Q: The target is Immunity protein 53: MIVRGWSNGSPRLSGAGYGLRLSAADRDQHFRREWTFVEIDLGPYGMTNVALSASFWRTCIELRCADVGHWLVAQQLAPWPKGAPPHLNLEHLGDARFRLTNQK

The starting binder is this nanobody: QLQLVESGGGLVQPGGSLRLSCEASGFTFRRIVDYWYRQAPGKQRELVAFIFGDGYTGYADSVKGRFTISRDNAKNTVYLQMNSLRPEDTAIYYCVTLVHRGGRFGIYWGKGTPVTVSS

This is the structural model for those sequences.
Amino acid sequence: MIVRGWSNGSPRLSGAGYGLRLSAADRDQHFRREWTFVEIDLGPYGMTNVALSASFWRTCIELRCADVGHWLVAQQLAPWPKGAPPHLNLEHLGDARFRLTNQK
Amino acid sequence: QLQLVESGGGLVQPGGSLRLSCEASGFTFRRIVDYWYRQAPGKQRELVAFIFGDGYTGYADSVKGRFTISRDNAKNTVYLQMNSLRPEDTAIYYCVTLVHRGGRFGIYWGKGTPVTVSS
Repeated sequence: MIVRGWSNGSPRLSGAGYGLRLSAADRDQHFRREWTFVEIDLGPYGMTNVALSASFWRTCIELRCADVGHWLVAQQLAPWPKGAPPHLNLEHLGDARFRLTNQK
Repeated sequence: QLQLVESGGGLVQPGGSLRLSCEASGFTFRRIVDYWYRQAPGKQRELVAFIFGDGYTGYADSVKGRFTISRDNAKNTVYLQMNSLRPEDTAIYYCVTLVHRGGRFGIYWGKGTPVTVSS
């Protein structure tokens, strides 16, 4: 699935304020309501766990994660101009496991 | 354990120049990006400049054209050349690095070097 980089407008060096934004259709297709977290494979940067908030199932469909923020920096994709977030590939590997890659 | 030690700060007149150095010691980490940050009294820390491992650089608008970030990989040292200094450049300057080692990201800060620009 194609996802967008997300930031809260004041992202930190700690990676706080970064994440991924999904469409409702992709959320409903690839995620289950009983999950409390998912695993994201960052390739050479290892695996990270991302908590699924209650707002993920409402209007704020975001996977918020500091390690994703650091990954975006490592890809030279963060920071970005407001209104121009990067497009990324989030591959569903089965169960609650995904792989994040820079879109080619 | 990565240590970052800044040097080259001091007192300088407006219009003057300083060159800050940040020497990394202790080991070889994969360094993703190096930064210079500064903090003036009573203000929040702000980004000044960055340099990636491939040499891609960027600057805050307030310093573009006056400051230059560079790196000497053989010496494990990052530099900030500061020209045309102004009183508003007065701050403690920190070098910061984002590294990746052992499957984990890490951010390391130096202790800072003070820069004072006054007549």

A: All structures and binding outcomes here are computed, reflecting how good an interface is predicted to be, with no experiment behind them.

Q: What does His100Phe, in the binder's CDR3, do?

A: It is predicted to bind more tightly and becomes the running best. His100 lies against target Tyr45 and hydrogen-bonds to its backbone. Phe100 gives up that bond but keeps the packing, which suggests that a nonpolar ring beside Tyr45 is worth more than the bond.

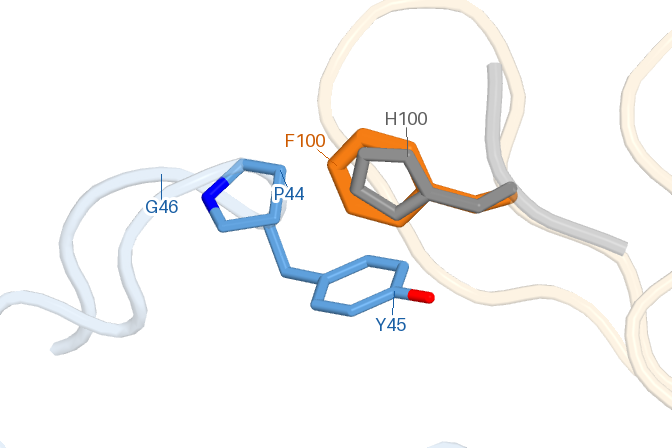
His100Phe is shown near target Pro44, Tyr45 and Gly46, with the old side chain gray, the new one orange and target residues blue. Throughout, dashed lines are the polar contacts of just the one model drawn; the discussion ignores those that don't recur across predictions.

Q: What about Val99Thr, Phe100His and Ile107Glu together, all in CDR3?

A: Predicted affinity decreases sharply, and no reliable binding pose emerges. In the running best, Val99 has no stable target contact, Phe100 meets target Tyr45, and Ile107 rests on target Leu13. A charged glutamate probably suits that leucine poorly, but the combined edits prevent assigning blame.

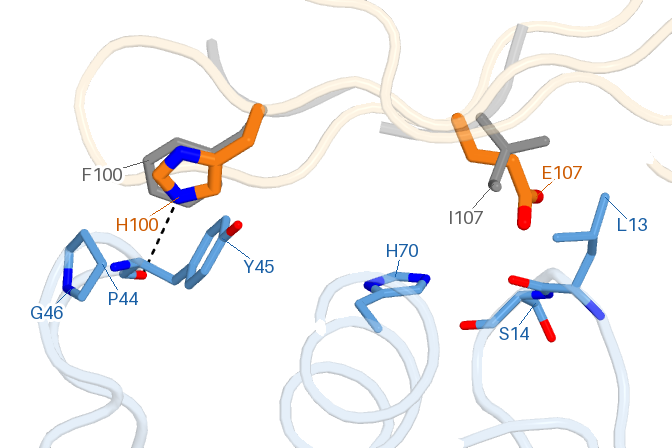
Phe100His and Ile107Glu appear with target Leu13, Ser14, Tyr45 and His70.

Q: And Tyr35Val in CDR1, with Phe52Leu in CDR2 and Phe100Ile?

A: That is a large predicted loss, leaving the binder's placement uncertain. The original rings touch target Leu13, Val73 with Gln76, and Tyr45, respectively. Smaller aliphatic side chains may cover those surfaces less well, though this round cannot separate their effects.

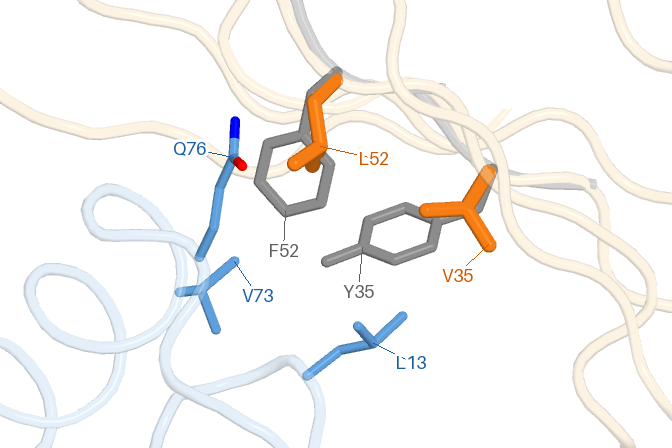
Phe52Leu and Tyr35Val are overlaid on the earlier pose, beside target Leu13, Val73 and Gln76.

Q: How do Phe52Tyr, Phe100His and Arg101Tyr fare?

A: Together they are expected to enhance affinity, and all three enter the running best. Tyr52 keeps the packing against target Val73 and Gln76 and adds a hydrogen bond to the Val73 backbone. His100 regains its bond to the backbone of target Tyr45, while binder position 101 makes no lasting contact before or after. The new hydroxyl at 52 is a plausible cause, but it is not isolated.

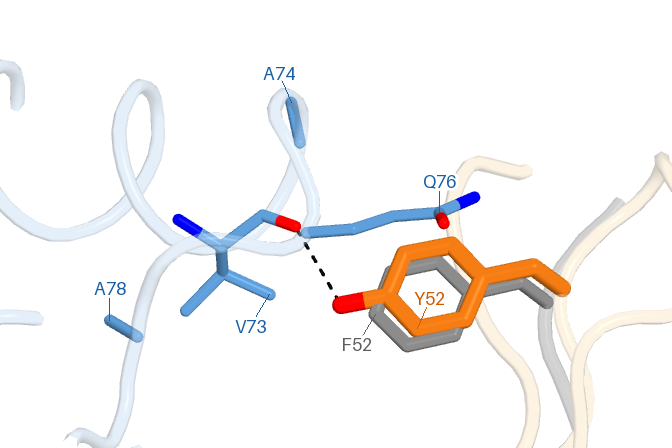
Phe52Tyr is drawn with target Val73, Ala74, Gln76 and Ala78.

Q: What happens with Ile32Val in CDR1?

A: It is predicted to bind far more weakly, with no dependable pose. Ile32 sits against target Tyr45 and Ala74. Valine is just one carbon smaller, so the fit there appears to be exacting.

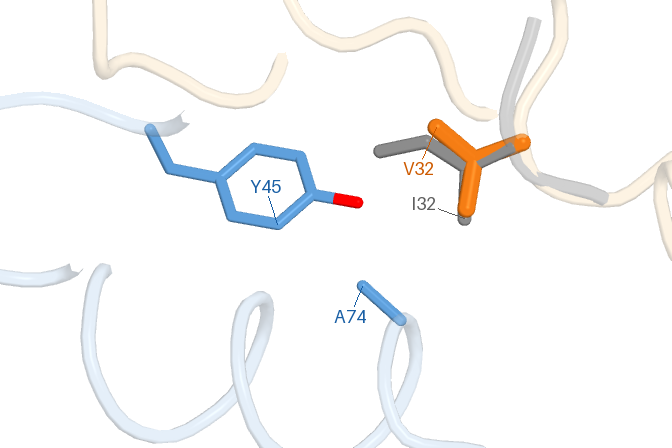
Ile32Val is superimposed on the earlier pose, near target Tyr45 and Ala74.

Q: And Gly103Phe in CDR3?

A: This is predicted to be very damaging. Gly103 only grazes target Tyr45, and the variant cannot be placed with confidence. A bulky ring may not fit, or the loop may need a backbone shape that glycine adopts easily.

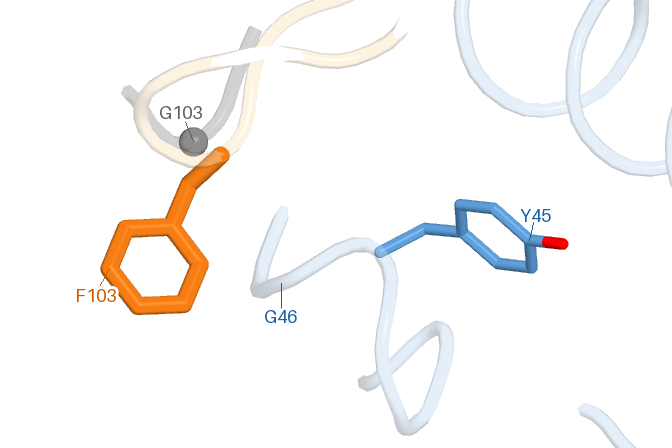
Gly103Phe is seen beside target Tyr45 and Gly46.

Q: What comes of combining Ile32Phe, Tyr56Thr and Phe105Trp, one in each CDR?

A: Predicted affinity decreases steeply, and the pose is unresolved. Beforehand, Ile32 contacts target Tyr45 and Ala74, Tyr56 contacts target Gln76, and Phe105 nestles among target Tyr45, Asp67 and His70. The two enlarged side chains could crowd Tyr45, and threonine could fall short of Gln76, but neither idea is tested separately.

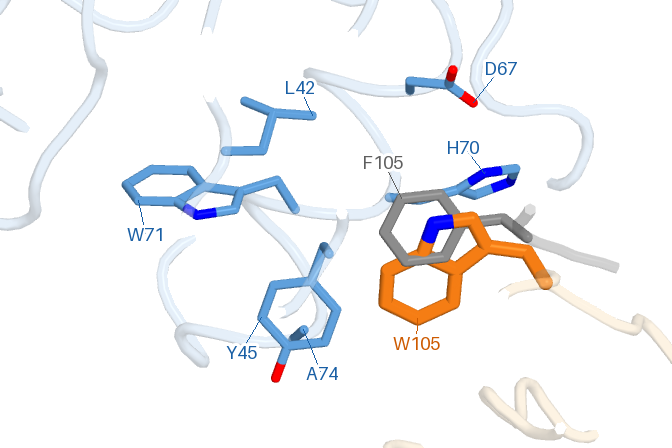
Phe105Trp is shown among target Tyr45, Asp67, His70 and Trp71.

Q: How about Tyr35Thr, Asp54Phe and Phe105Tyr?

A: The set is expected to reduce affinity greatly, and it yields no convincing complex. It removes the ring that meets target Leu13, removes the carboxylate that hydrogen-bonds to target Gln76, and adds a hydroxyl near target Tyr45, Asp67 and His70. Any of these could contribute.

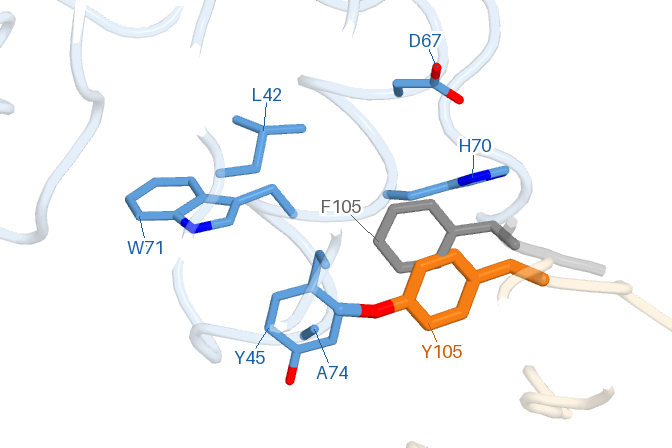
Phe105Tyr appears with target Tyr45, Asp67, His70 and Trp71.

Q: What does Ile107Ala do?

A: It brings a large predicted loss, without a trustworthy pose. Alanine's methyl group is probably too short to replace isoleucine's hydrophobic contact with target Leu13.

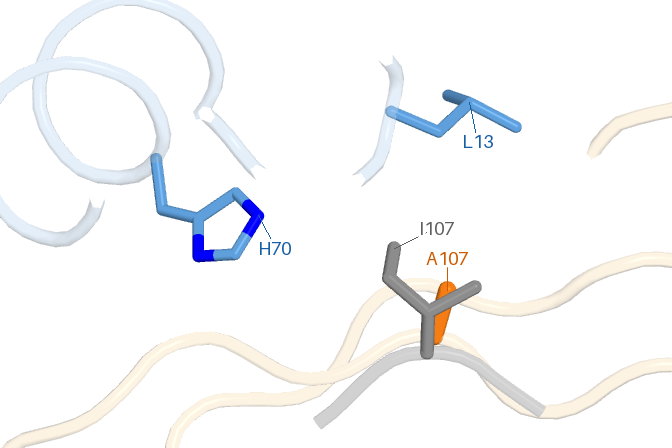
Ile107Ala is laid over the earlier pose, with target Leu13 and His70.

Q: And Phe105Tyr by itself?

A: It is predicted to bind much more weakly. A single added hydroxyl is enough to leave the pose in doubt. The space that Phe105 occupies against target Tyr45, Asp67 and His70 may lack either room or a suitable partner for a polar tip.

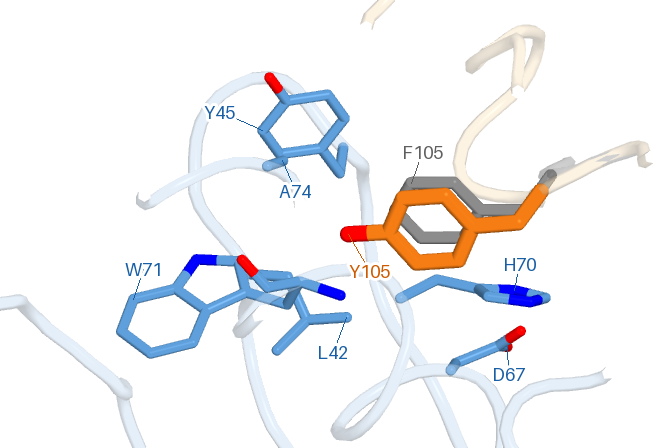
Phe105Tyr is overlaid on the earlier pose, among target Tyr45, Asp67, His70 and Trp71.

Q: How does Ile32Leu compare with the running best?

A: Predicted affinity decreases heavily, and no clear binding mode remains. Leucine matches isoleucine in size but branches farther from the backbone. Taken with the valine result, this suggests that the surface at target Tyr45 and Ala74 selects for shape as well as hydrophobicity.

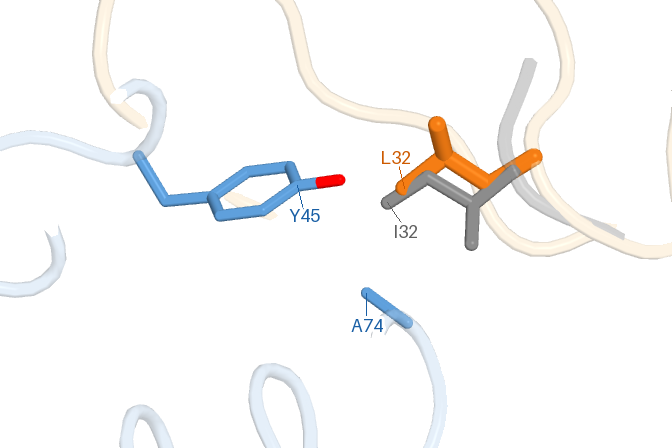
Ile32Leu is drawn next to target Tyr45 and Ala74.

Q: What about Arg30Lys in CDR1?

A: It is predicted to be tolerated, with no real change, so the running best keeps arginine. Arg30 only brushes target Pro44 and Tyr45, and lysine makes no persistent contact, so there seems to be little to lose.

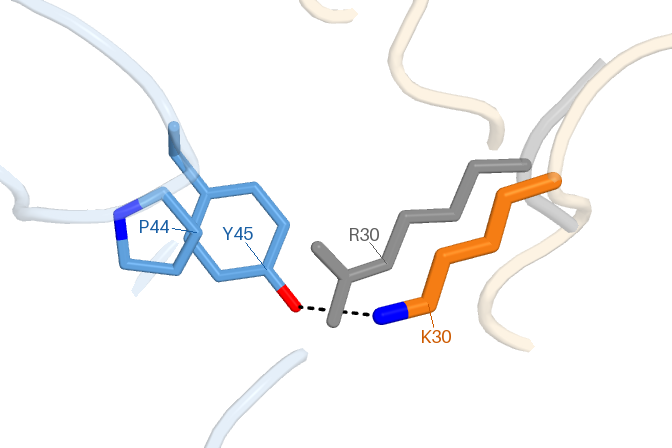
Arg30Lys is shown with target Pro44 and Tyr45.

Q: And Arg30Tyr?

A: Predicted affinity is again about the same, and the edit is not kept. Tyrosine gives up the faint contact with target Pro44 and Tyr45 as well as the positive charge, so neither appears important.

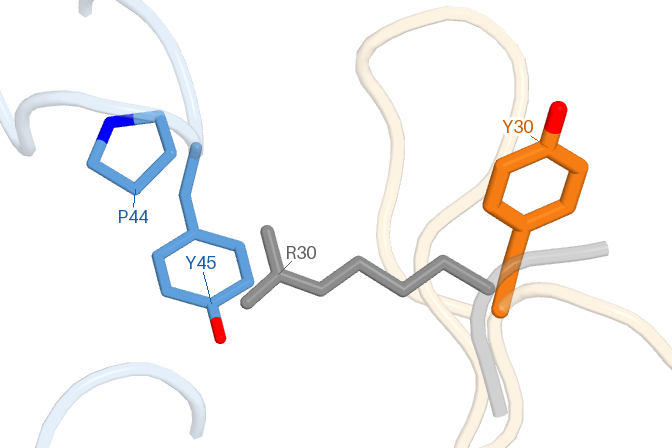
Arg30Tyr is shown with target Pro44 and Tyr45.

Q: What is the effect of His100Ile?

A: It is expected to reduce affinity substantially. Isoleucine still touches target Tyr45 but cannot hydrogen-bond to its backbone. Phenylalanine also lacks that bond in the first round, so the likelier problem is losing a flat ring against the tyrosine.

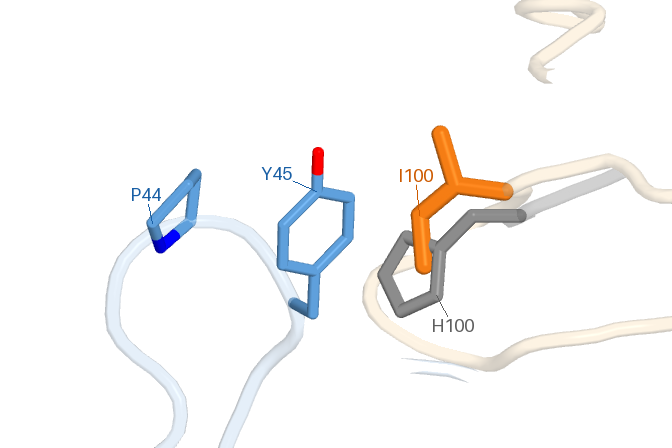
His100Ile appears beside target Pro44 and Tyr45.

Q: And His100Phe, now alongside the binder's Tyr52 and Tyr101?

A: Predicted affinity increases, and Phe100 joins the running best. Once more the backbone hydrogen bond goes while contact with target Tyr45 stays. The same result in two backgrounds supports a preference for a nonpolar aromatic ring here.

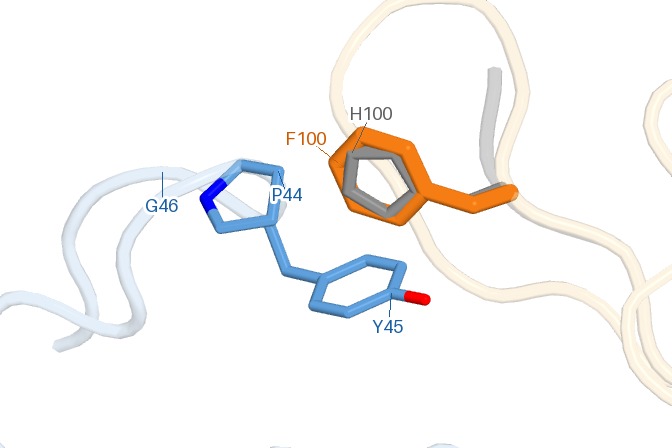
His100Phe is drawn with target Pro44, Tyr45 and Gly46.

Q: How does Ile107Tyr turn out?

A: It is predicted to bind far more weakly. Tyrosine keeps the contact with target Leu13, hydrogen-bonds to its backbone, and also reaches target Ser14 and His70. Meanwhile, binder Leu98 loses its contact with His70. The larger ring may disturb neighboring packing, at a cost that its own new contacts do not repay.

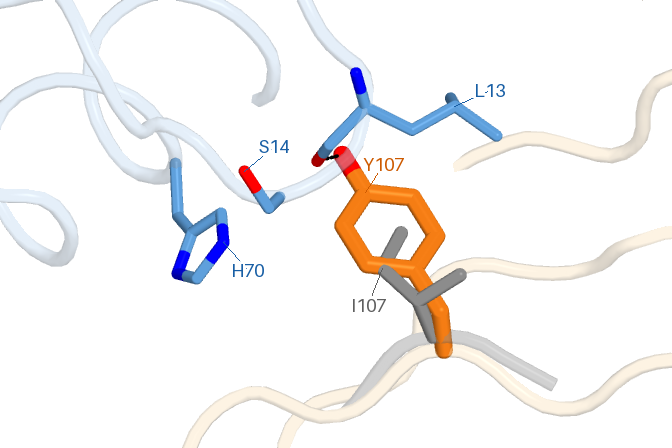
Ile107Tyr is seen with target Leu13, Ser14 and His70.

Q: What about Asp54Asn, Phe100His and Ile107Glu together?

A: They give a large predicted loss and no credible pose. The edits neutralize the partner of target Gln76, restore the less favored ring at target Tyr45, and put a charge by target Leu13. Both rounds containing Ile107Glu fare badly, but both also contain Phe100His and another edit, so its share is unknown.

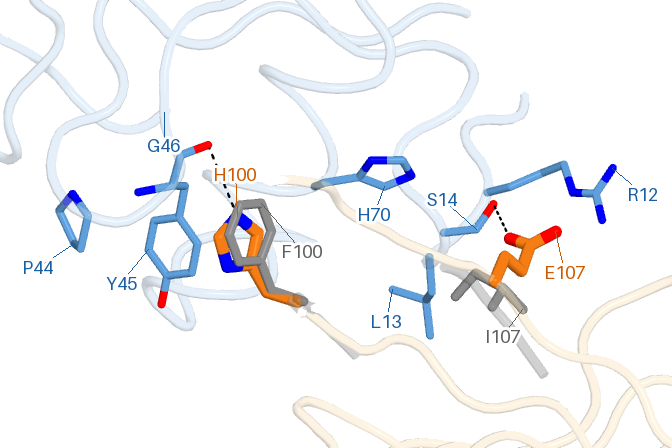
Ile107Glu and Phe100His are shown with target Arg12, Leu13, Tyr45 and His70.

Q: What does Asp54Thr, in CDR2, do?

A: It is expected to reduce affinity, though less drastically than the preceding set. Both aspartate and threonine hydrogen-bond to target Gln76, so the contacts do not explain the difference.

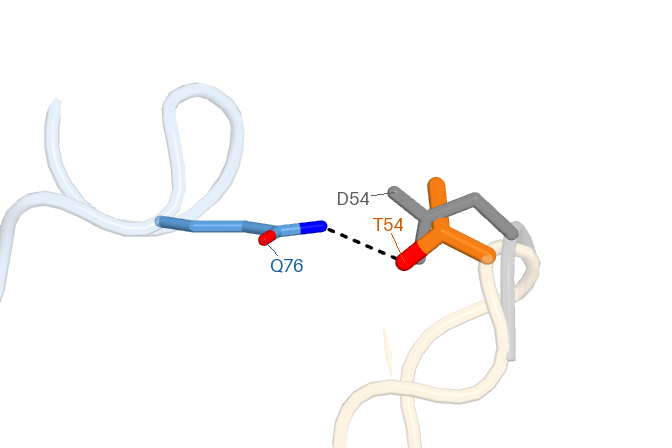
Asp54Thr is drawn beside target Gln76.

Q: And Tyr52Met with Phe105Thr and Ile107Trp?

A: The combination is predicted to be highly damaging, and the binder finds no settled position. Methionine lacks the hydroxyl for bonding to the backbone of target Val73, threonine removes the ring against target Tyr45, Asp67 and His70, and tryptophan adds bulk by target Leu13. Their separate costs cannot be told apart.

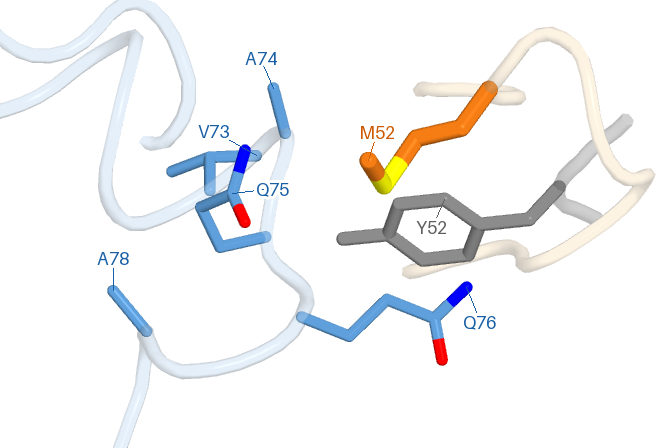
Tyr52Met appears with target Val73, Ala74, Gln76 and Ala78.

Q: Which design is best overall?

A: It carries Phe52Tyr, His100Phe and Arg101Tyr relative to the start. It is predicted to bind much more tightly than the starting binder, and its interface is modelled with confidence.

Its sequence is: QLQLVESGGGLVQPGGSLRLSCEASGFTFRRIVDYWYRQAPGKQRELVAFIYGDGYTGYADSVKGRFTISRDNAKNTVYLQMNSLRPEDTAIYYCVTLVFYGGRFGIYWGKGTPVTVSS

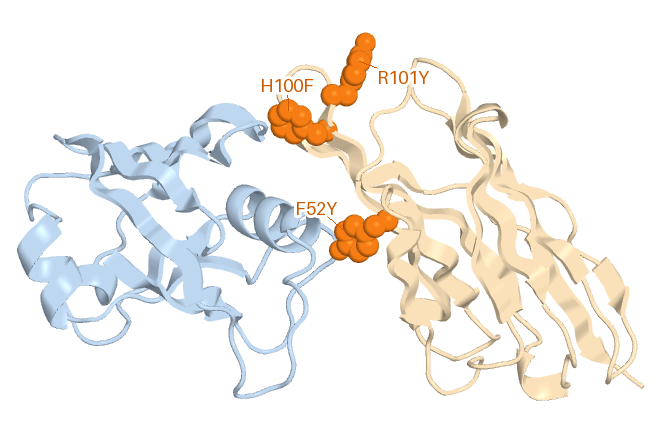
The whole final complex is shown with the target pale blue, the binder pale orange and the side chains that differ from the start as orange spheres.

Q: What does this target want from a binder?

A: The predictions favor closely fitted hydrophobic side chains around target Tyr45 and the helical residues from Asp67 to Ala74. On the binder, that means phenylalanine at 100 and 105 and isoleucine at 32, with Leu98 lying against target His70 and Val73. Target Leu13 is covered by binder Tyr35 and Ile107, together with framework Tyr37 and Trp109. At 107, isoleucine is preferred over both the smaller alanine and the larger tyrosine.

The modelled hydrogen bonds come from CDR2. Binder Tyr52 bonds to the backbone of target Val73, although its benefit is seen only alongside other edits. Binder Asp54, favored over threonine, bonds to target Gln76, which binder Tyr56 also touches. Binder position 30 accepts quite different side chains, and 101 has no stable contact.

The predictions argue against shortening or rebranching binder Ile32, replacing the ring at 100 with isoleucine, putting a bulky ring at Gly103, or adding a hydroxyl to Phe105. At 100 and 107, they favor a well-fitting nonpolar side chain over one that offers an extra hydrogen bond.